# Recognition of Cas2 by an antibody Fv

An aspartate on a helix of the target, the CRISPR-associated endoribonuclease Cas2 from Eubacteriales, drew hydrogen bonds from both chains of the starting antibody. All structures and binding effects described here were computed, not measured.

Target sequence: MENSNELKYRVLIIYDITEDKPRIKLSKLLSSYGVRVQKSAFEASLNKKQYEKLIFELDRYVGREDSIRMYKLYEDSEVITYGKADEAIFDDVIIV

Starting design: VH: QVQLVQSGAEVKKPGSSVKVSCKASGYTITGYGLSWVRQAPGQGLEWIGGIFTFFDIENYNAKFQGRVTITVDKSTTTAYMELSSLRSEDTAVYFCARGLNQFSLGRLEVWGQGTTVTVSS VL: DIQMTQSPSSLSASVGDRVTITCKASQSIDSRPAWYQQKPGKAPKFLIYAGDKRASGVPDRFSGSGSGTDFTLTISSLQPEDFATYFCQQNYGFISTFGQGTKLEIK

Binder residues are marked HC (heavy chain) or LC (light chain) and numbered sequentially along each chain; unmarked residues are the target's. The aspartate, Asp59, lay between a hydrophobic patch at Ile55 and Phe56 and the basic residues Arg60 and Arg64. Each variant was compared with the incumbent, the best design so far.

## HC N101D and LC Y92F

As long as HC N101D and LC Y92F were included, the binder was predicted to fall far short of the starting design. HC Asn101 had hydrogen-bonded to Asp59 and touched Val62, while LC Tyr92 lay against Arg60. The variant could not be placed reliably. Repulsion from Asp59 was a plausible cause, though neither replacement was isolated.

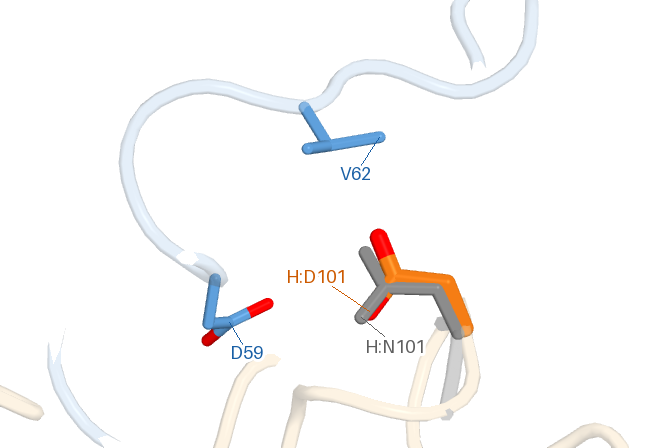
HC N101D is laid onto the earlier pose beside Asp59 and Val62, with the old side chain gray, the new one orange and target residues blue. The close-ups each come from a single predicted structure, whose polar contacts are dashed; the text follows the consensus of the predictions, so the two can differ.

## HC F52M

For the HC F52M variant, binding was expected to be far weaker than the incumbent's. The ring had rested on Ile55 and Phe56, and no dependable pose emerged without it. Flexible methionine probably matched this patch less well.

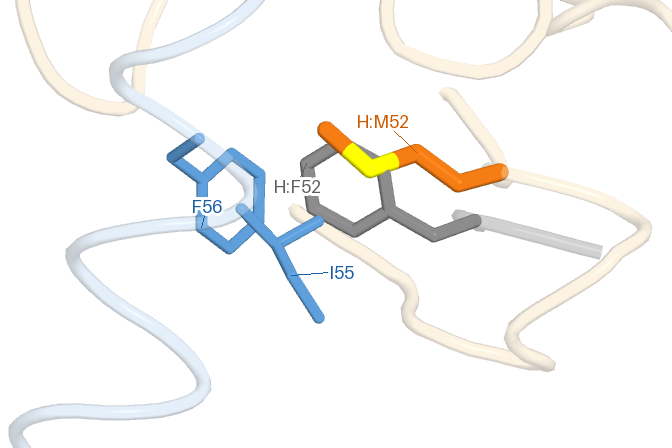
HC F52M is shown with Ile55 and Phe56.

## LC R32N

What LC R32N did to predicted binding was strengthen it, and the variant became the incumbent. Neither side chain contacted the target steadily. Nearby, LC Asp30 settled against Lys25 and LC Ser31 hydrogen-bonded to the Arg60 backbone, although HC Asn101 loosened its hold. Removing a positive charge near these basic target residues may have helped indirectly.

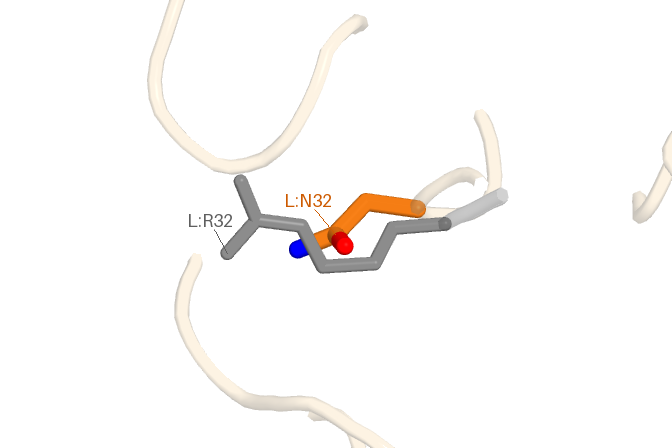
LC R32N is shown with no target residue close enough to draw.

## HC E109Q and LC G93M

With HC E109Q and LC G93M included, the binder was predicted to underperform the incumbent badly. The salt bridge from HC Glu109 to Arg64 vanished, LC Met93 pressed against Lys53 and Phe56, and the pose shifted, with HC Ser104 losing its bond to Asp59. Lost charge, added bulk or both could have been responsible.

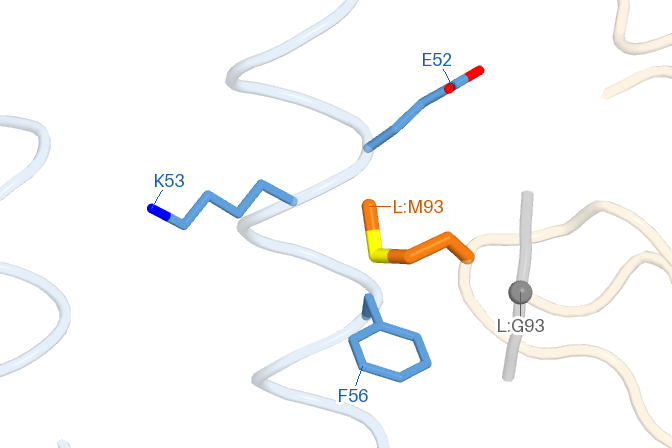
LC G93M is shown near Glu52, Lys53 and Phe56, with the old binder laid onto the new pose.

## HC L100E and LC G93I

For HC L100E with LC G93I, expected binding was much weaker. The original residues had only grazed Arg64 and Phe56, respectively, and the variant gave no trustworthy pose to interpret. Bulk in place of LC Gly93 was again a suspect.

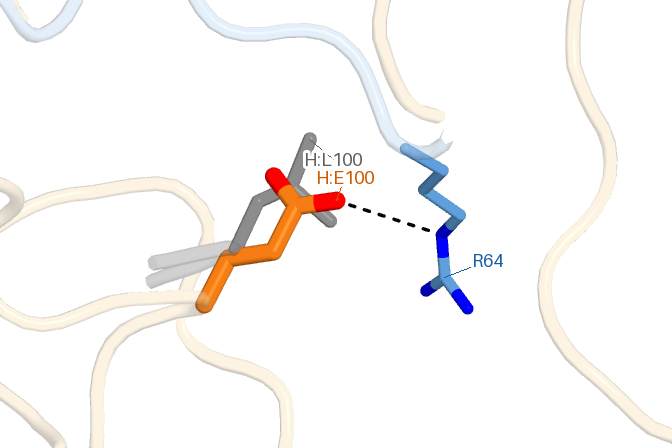
HC L100E is shown beside Arg64.

## HC E109W and LC Y92E

What HC E109W and LC Y92E did to modelled binding was weaken it. HC Trp109 lay against Arg64 but could not replace the salt bridge. LC Glu92 kept the tyrosine's contacts with Arg60 and added a salt bridge, while LC Ser31 lost its bond there. The new ion pair apparently did not repay the losses.

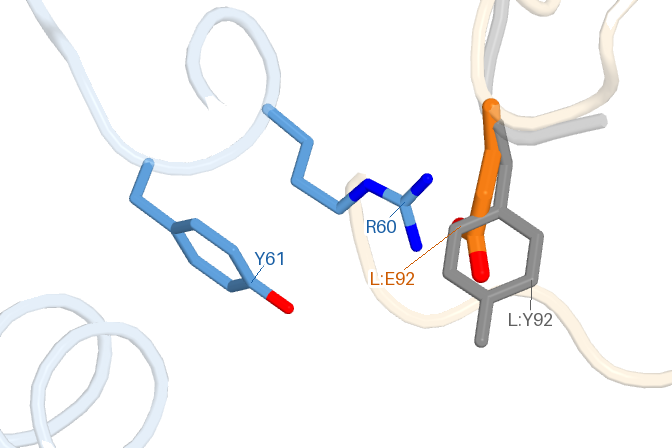
LC Y92E is shown with Arg60 and Tyr61.

## HC R107K and LC F94L

As long as it carried HC R107K and LC F94L, the binder was predicted to track the incumbent closely, and the pair was not kept. Lysine preserved the hydrogen bonds to the Asp59 and Val62 backbones but lacked the salt bridge to Asp59. Leucine took over the contact with Phe56, so much of the original chemistry survived.

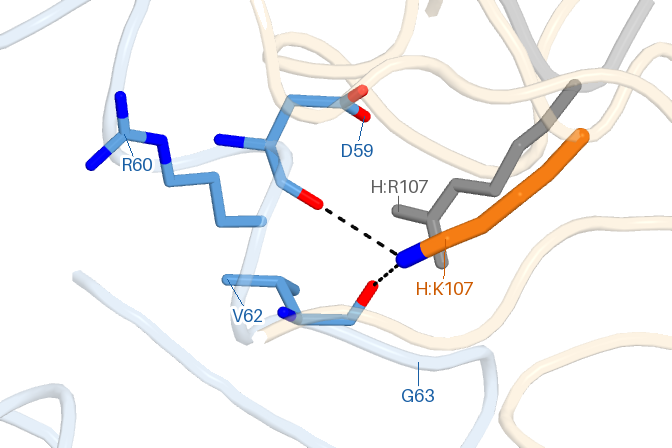
HC R107K is shown with Asp59, Arg60, Val62 and Gly63.

## HC N101T and HC F103Y

For the variant with HC N101T and HC F103Y, binding was expected to be stronger, and both were carried forward. HC Tyr103 stayed against Leu58, Asp59 and Ile68, traded Ile55 for Val62, and added a hydrogen bond to the Ile68 backbone. HC Thr101, like the asparagine, only brushed the target. The new hydroxyl offered the clearer explanation, but its effect was not isolated.

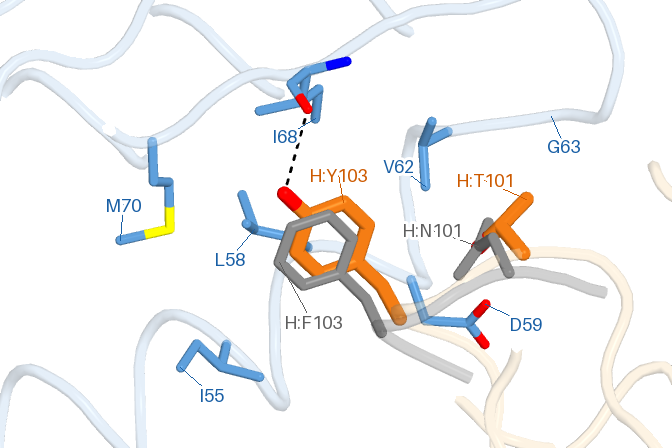
HC F103Y and HC N101T are shown among residues including Leu58, Asp59, Val62 and Ile68.

## HC I57L

What HC I57L did to computed binding was leave it about as it was, so the incumbent stood. Leucine kept the contact with Glu52 and also reached Ile55 and Phe56, without evident benefit.

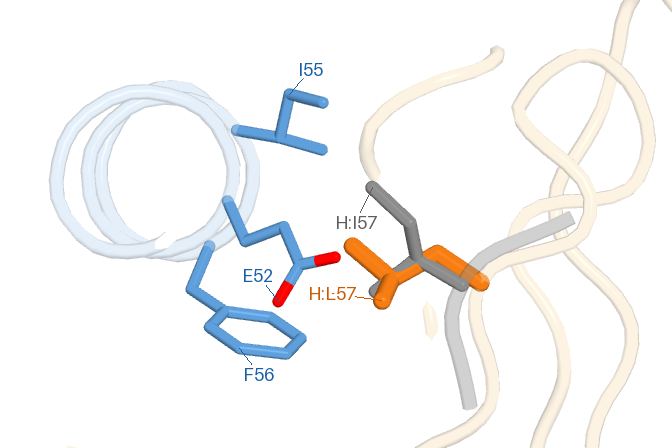
HC I57L is shown with Glu52, Ile55 and Phe56.

## HC T101I and LC S31D

With HC T101I and LC S31D present, the binder was predicted to trail the incumbent by a wide margin. HC Thr101 had skimmed Asp59, Val62 and Gly63, and LC Ser31 had touched Arg60. No reliable pose remained. Isoleucine may have crowded a polar spot, although the new aspartate could also have contributed.

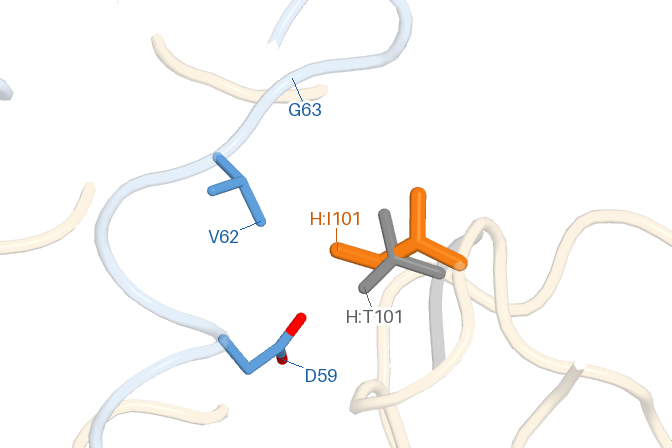
HC T101I is shown with Asp59, Val62 and Gly63.

## HC L100D

For the HC L100D variant, expected binding was weaker than the incumbent's. Leucine by then rested against Arg64, whereas aspartate scarcely reached it and formed no salt bridge. Nonpolar contact seemed more useful here than an opposite charge.

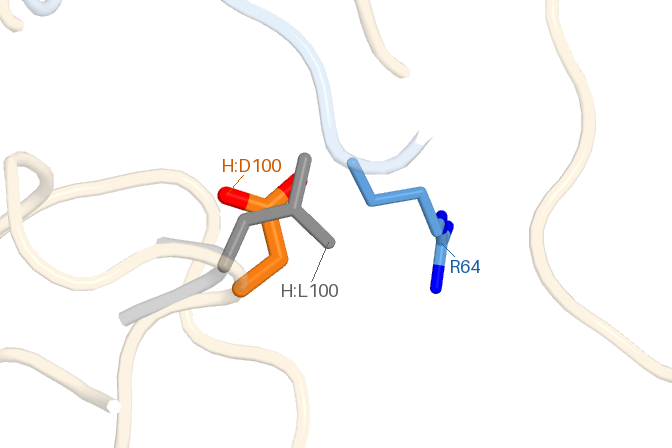
HC L100D is shown beside Arg64.

## HC E58V and HC R107K

What HC E58V and HC R107K did to predicted binding was strengthen it, giving a new incumbent. This time HC Lys107 kept the Asp59 salt bridge as well as the backbone bonds. Neither residue at HC position 58 engaged the target steadily, and LC Phe94 eased away from Phe56. The contacts did not explain the gain.

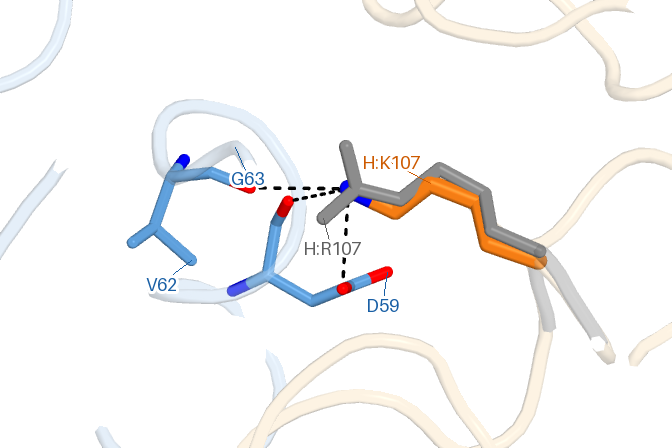
HC R107K is shown with Asp59, Val62 and Gly63.

## LC G93S and LC F94E

As long as LC G93S and LC F94E were included, the binder was expected to stay level with the incumbent, which was retained. Serine, like glycine, only grazed Phe56, while glutamate lay more fully against it than phenylalanine had. A small side chain at LC position 93 thus appeared acceptable.

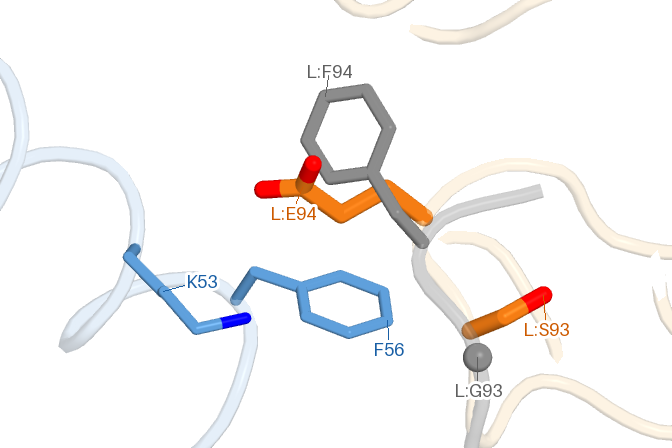
LC F94E and LC G93S are shown with Lys53 and Phe56.

## LC F94P

For the LC F94P variant, predicted binding was on par with the incumbent's, and the replacement was not adopted. Both residues made only glancing contact with Phe56, suggesting that this aromatic ring was dispensable.

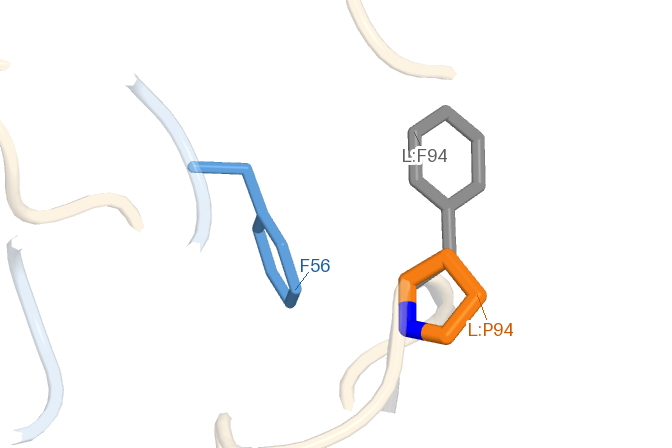
LC F94P is shown beside Phe56.

## HC F52L

What HC F52L did to modelled binding was weaken it. Leucine held Phe56 but lost Ile55, and the salt bridge from LC Asp30 to Lys25 disappeared. Other HC residues closed around Phe56, apparently without making up for the ring.

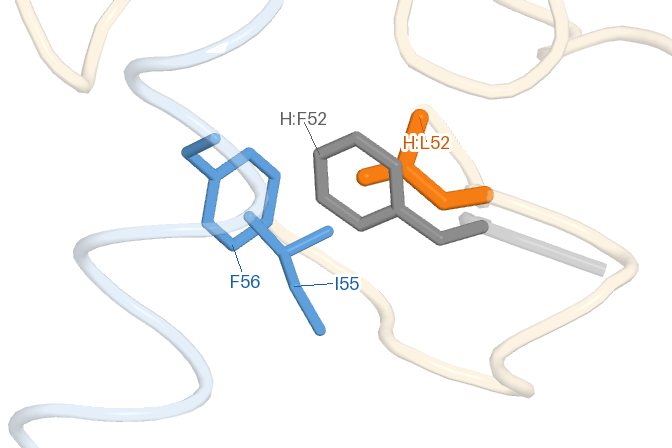
HC F52L is shown with Ile55 and Phe56.

## HC I57L and LC P33V

With HC I57L and LC P33V included, the binder was predicted to roughly match the incumbent, and neither was kept. HC Leu57 touched Ile55 as well as Glu52, while LC position 33 made no steady contact before or after. Nearby LC contacts rearranged to no clear advantage.

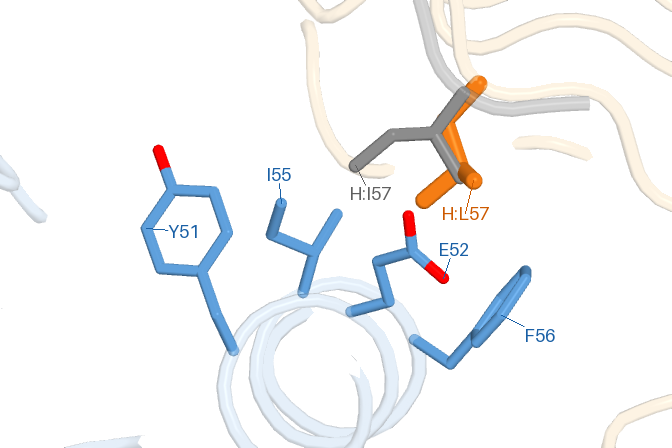
HC I57L is shown with Tyr51, Glu52, Ile55 and Phe56.

## The resulting design

The best design carried LC R32N with HC E58V, N101T, F103Y and R107K, and was predicted to bind far better than the start.

Final design: VH: QVQLVQSGAEVKKPGSSVKVSCKASGYTITGYGLSWVRQAPGQGLEWIGGIFTFFDIVNYNAKFQGRVTITVDKSTTTAYMELSSLRSEDTAVYFCARGLTQYSLGKLEVWGQGTTVTVSS VL: DIQMTQSPSSLSASVGDRVTITCKASQSIDSNPAWYQQKPGKAPKFLIYAGDKRASGVPDRFSGSGSGTDFTLTISSLQPEDFATYFCQQNYGFISTFGQGTKLEIK

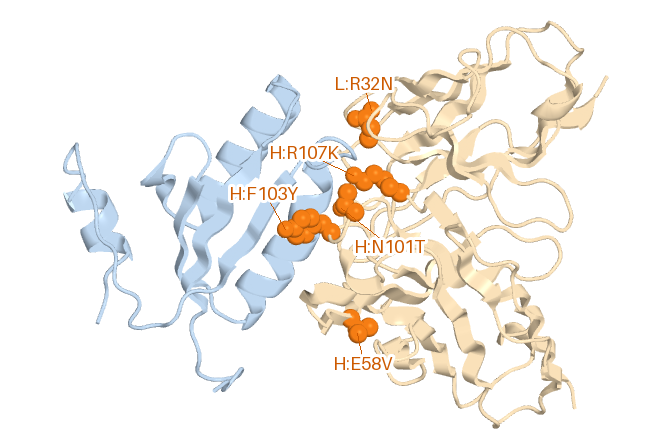
The final complex is shown with the target pale blue, the binder pale orange and side chains that differ from the start as orange spheres.

## What this surface asked of a binder

The predictions favored hydrogen-bond donors around Asp59, supplied by HC Ser104, HC Lys107 and LC Asn91. Aromatic rings flanked them: HC Phe52 covered Ile55 and Phe56, and HC Tyr103, introduced together with the small, polar HC Thr101, reached the Ile68 backbone. Arg64 was best met by acidic HC Glu109 and nonpolar HC Leu100. LC Tyr92 lay against Arg60, LC Asp30 and LC Lys53 paired with Lys25 and Glu19, and neutral asparagine was preferred to arginine at LC position 32.

LC position 94 tolerated varied side chains, and HC position 57 accepted leucine. The predictions disfavored methionine or leucine at HC position 52 and an acid at HC position 100. Less certainly, because the replacements came in pairs, they argued against removing the charge of HC Glu109, placing aspartate or isoleucine at HC position 101, and adding a bulky side chain at LC position 93.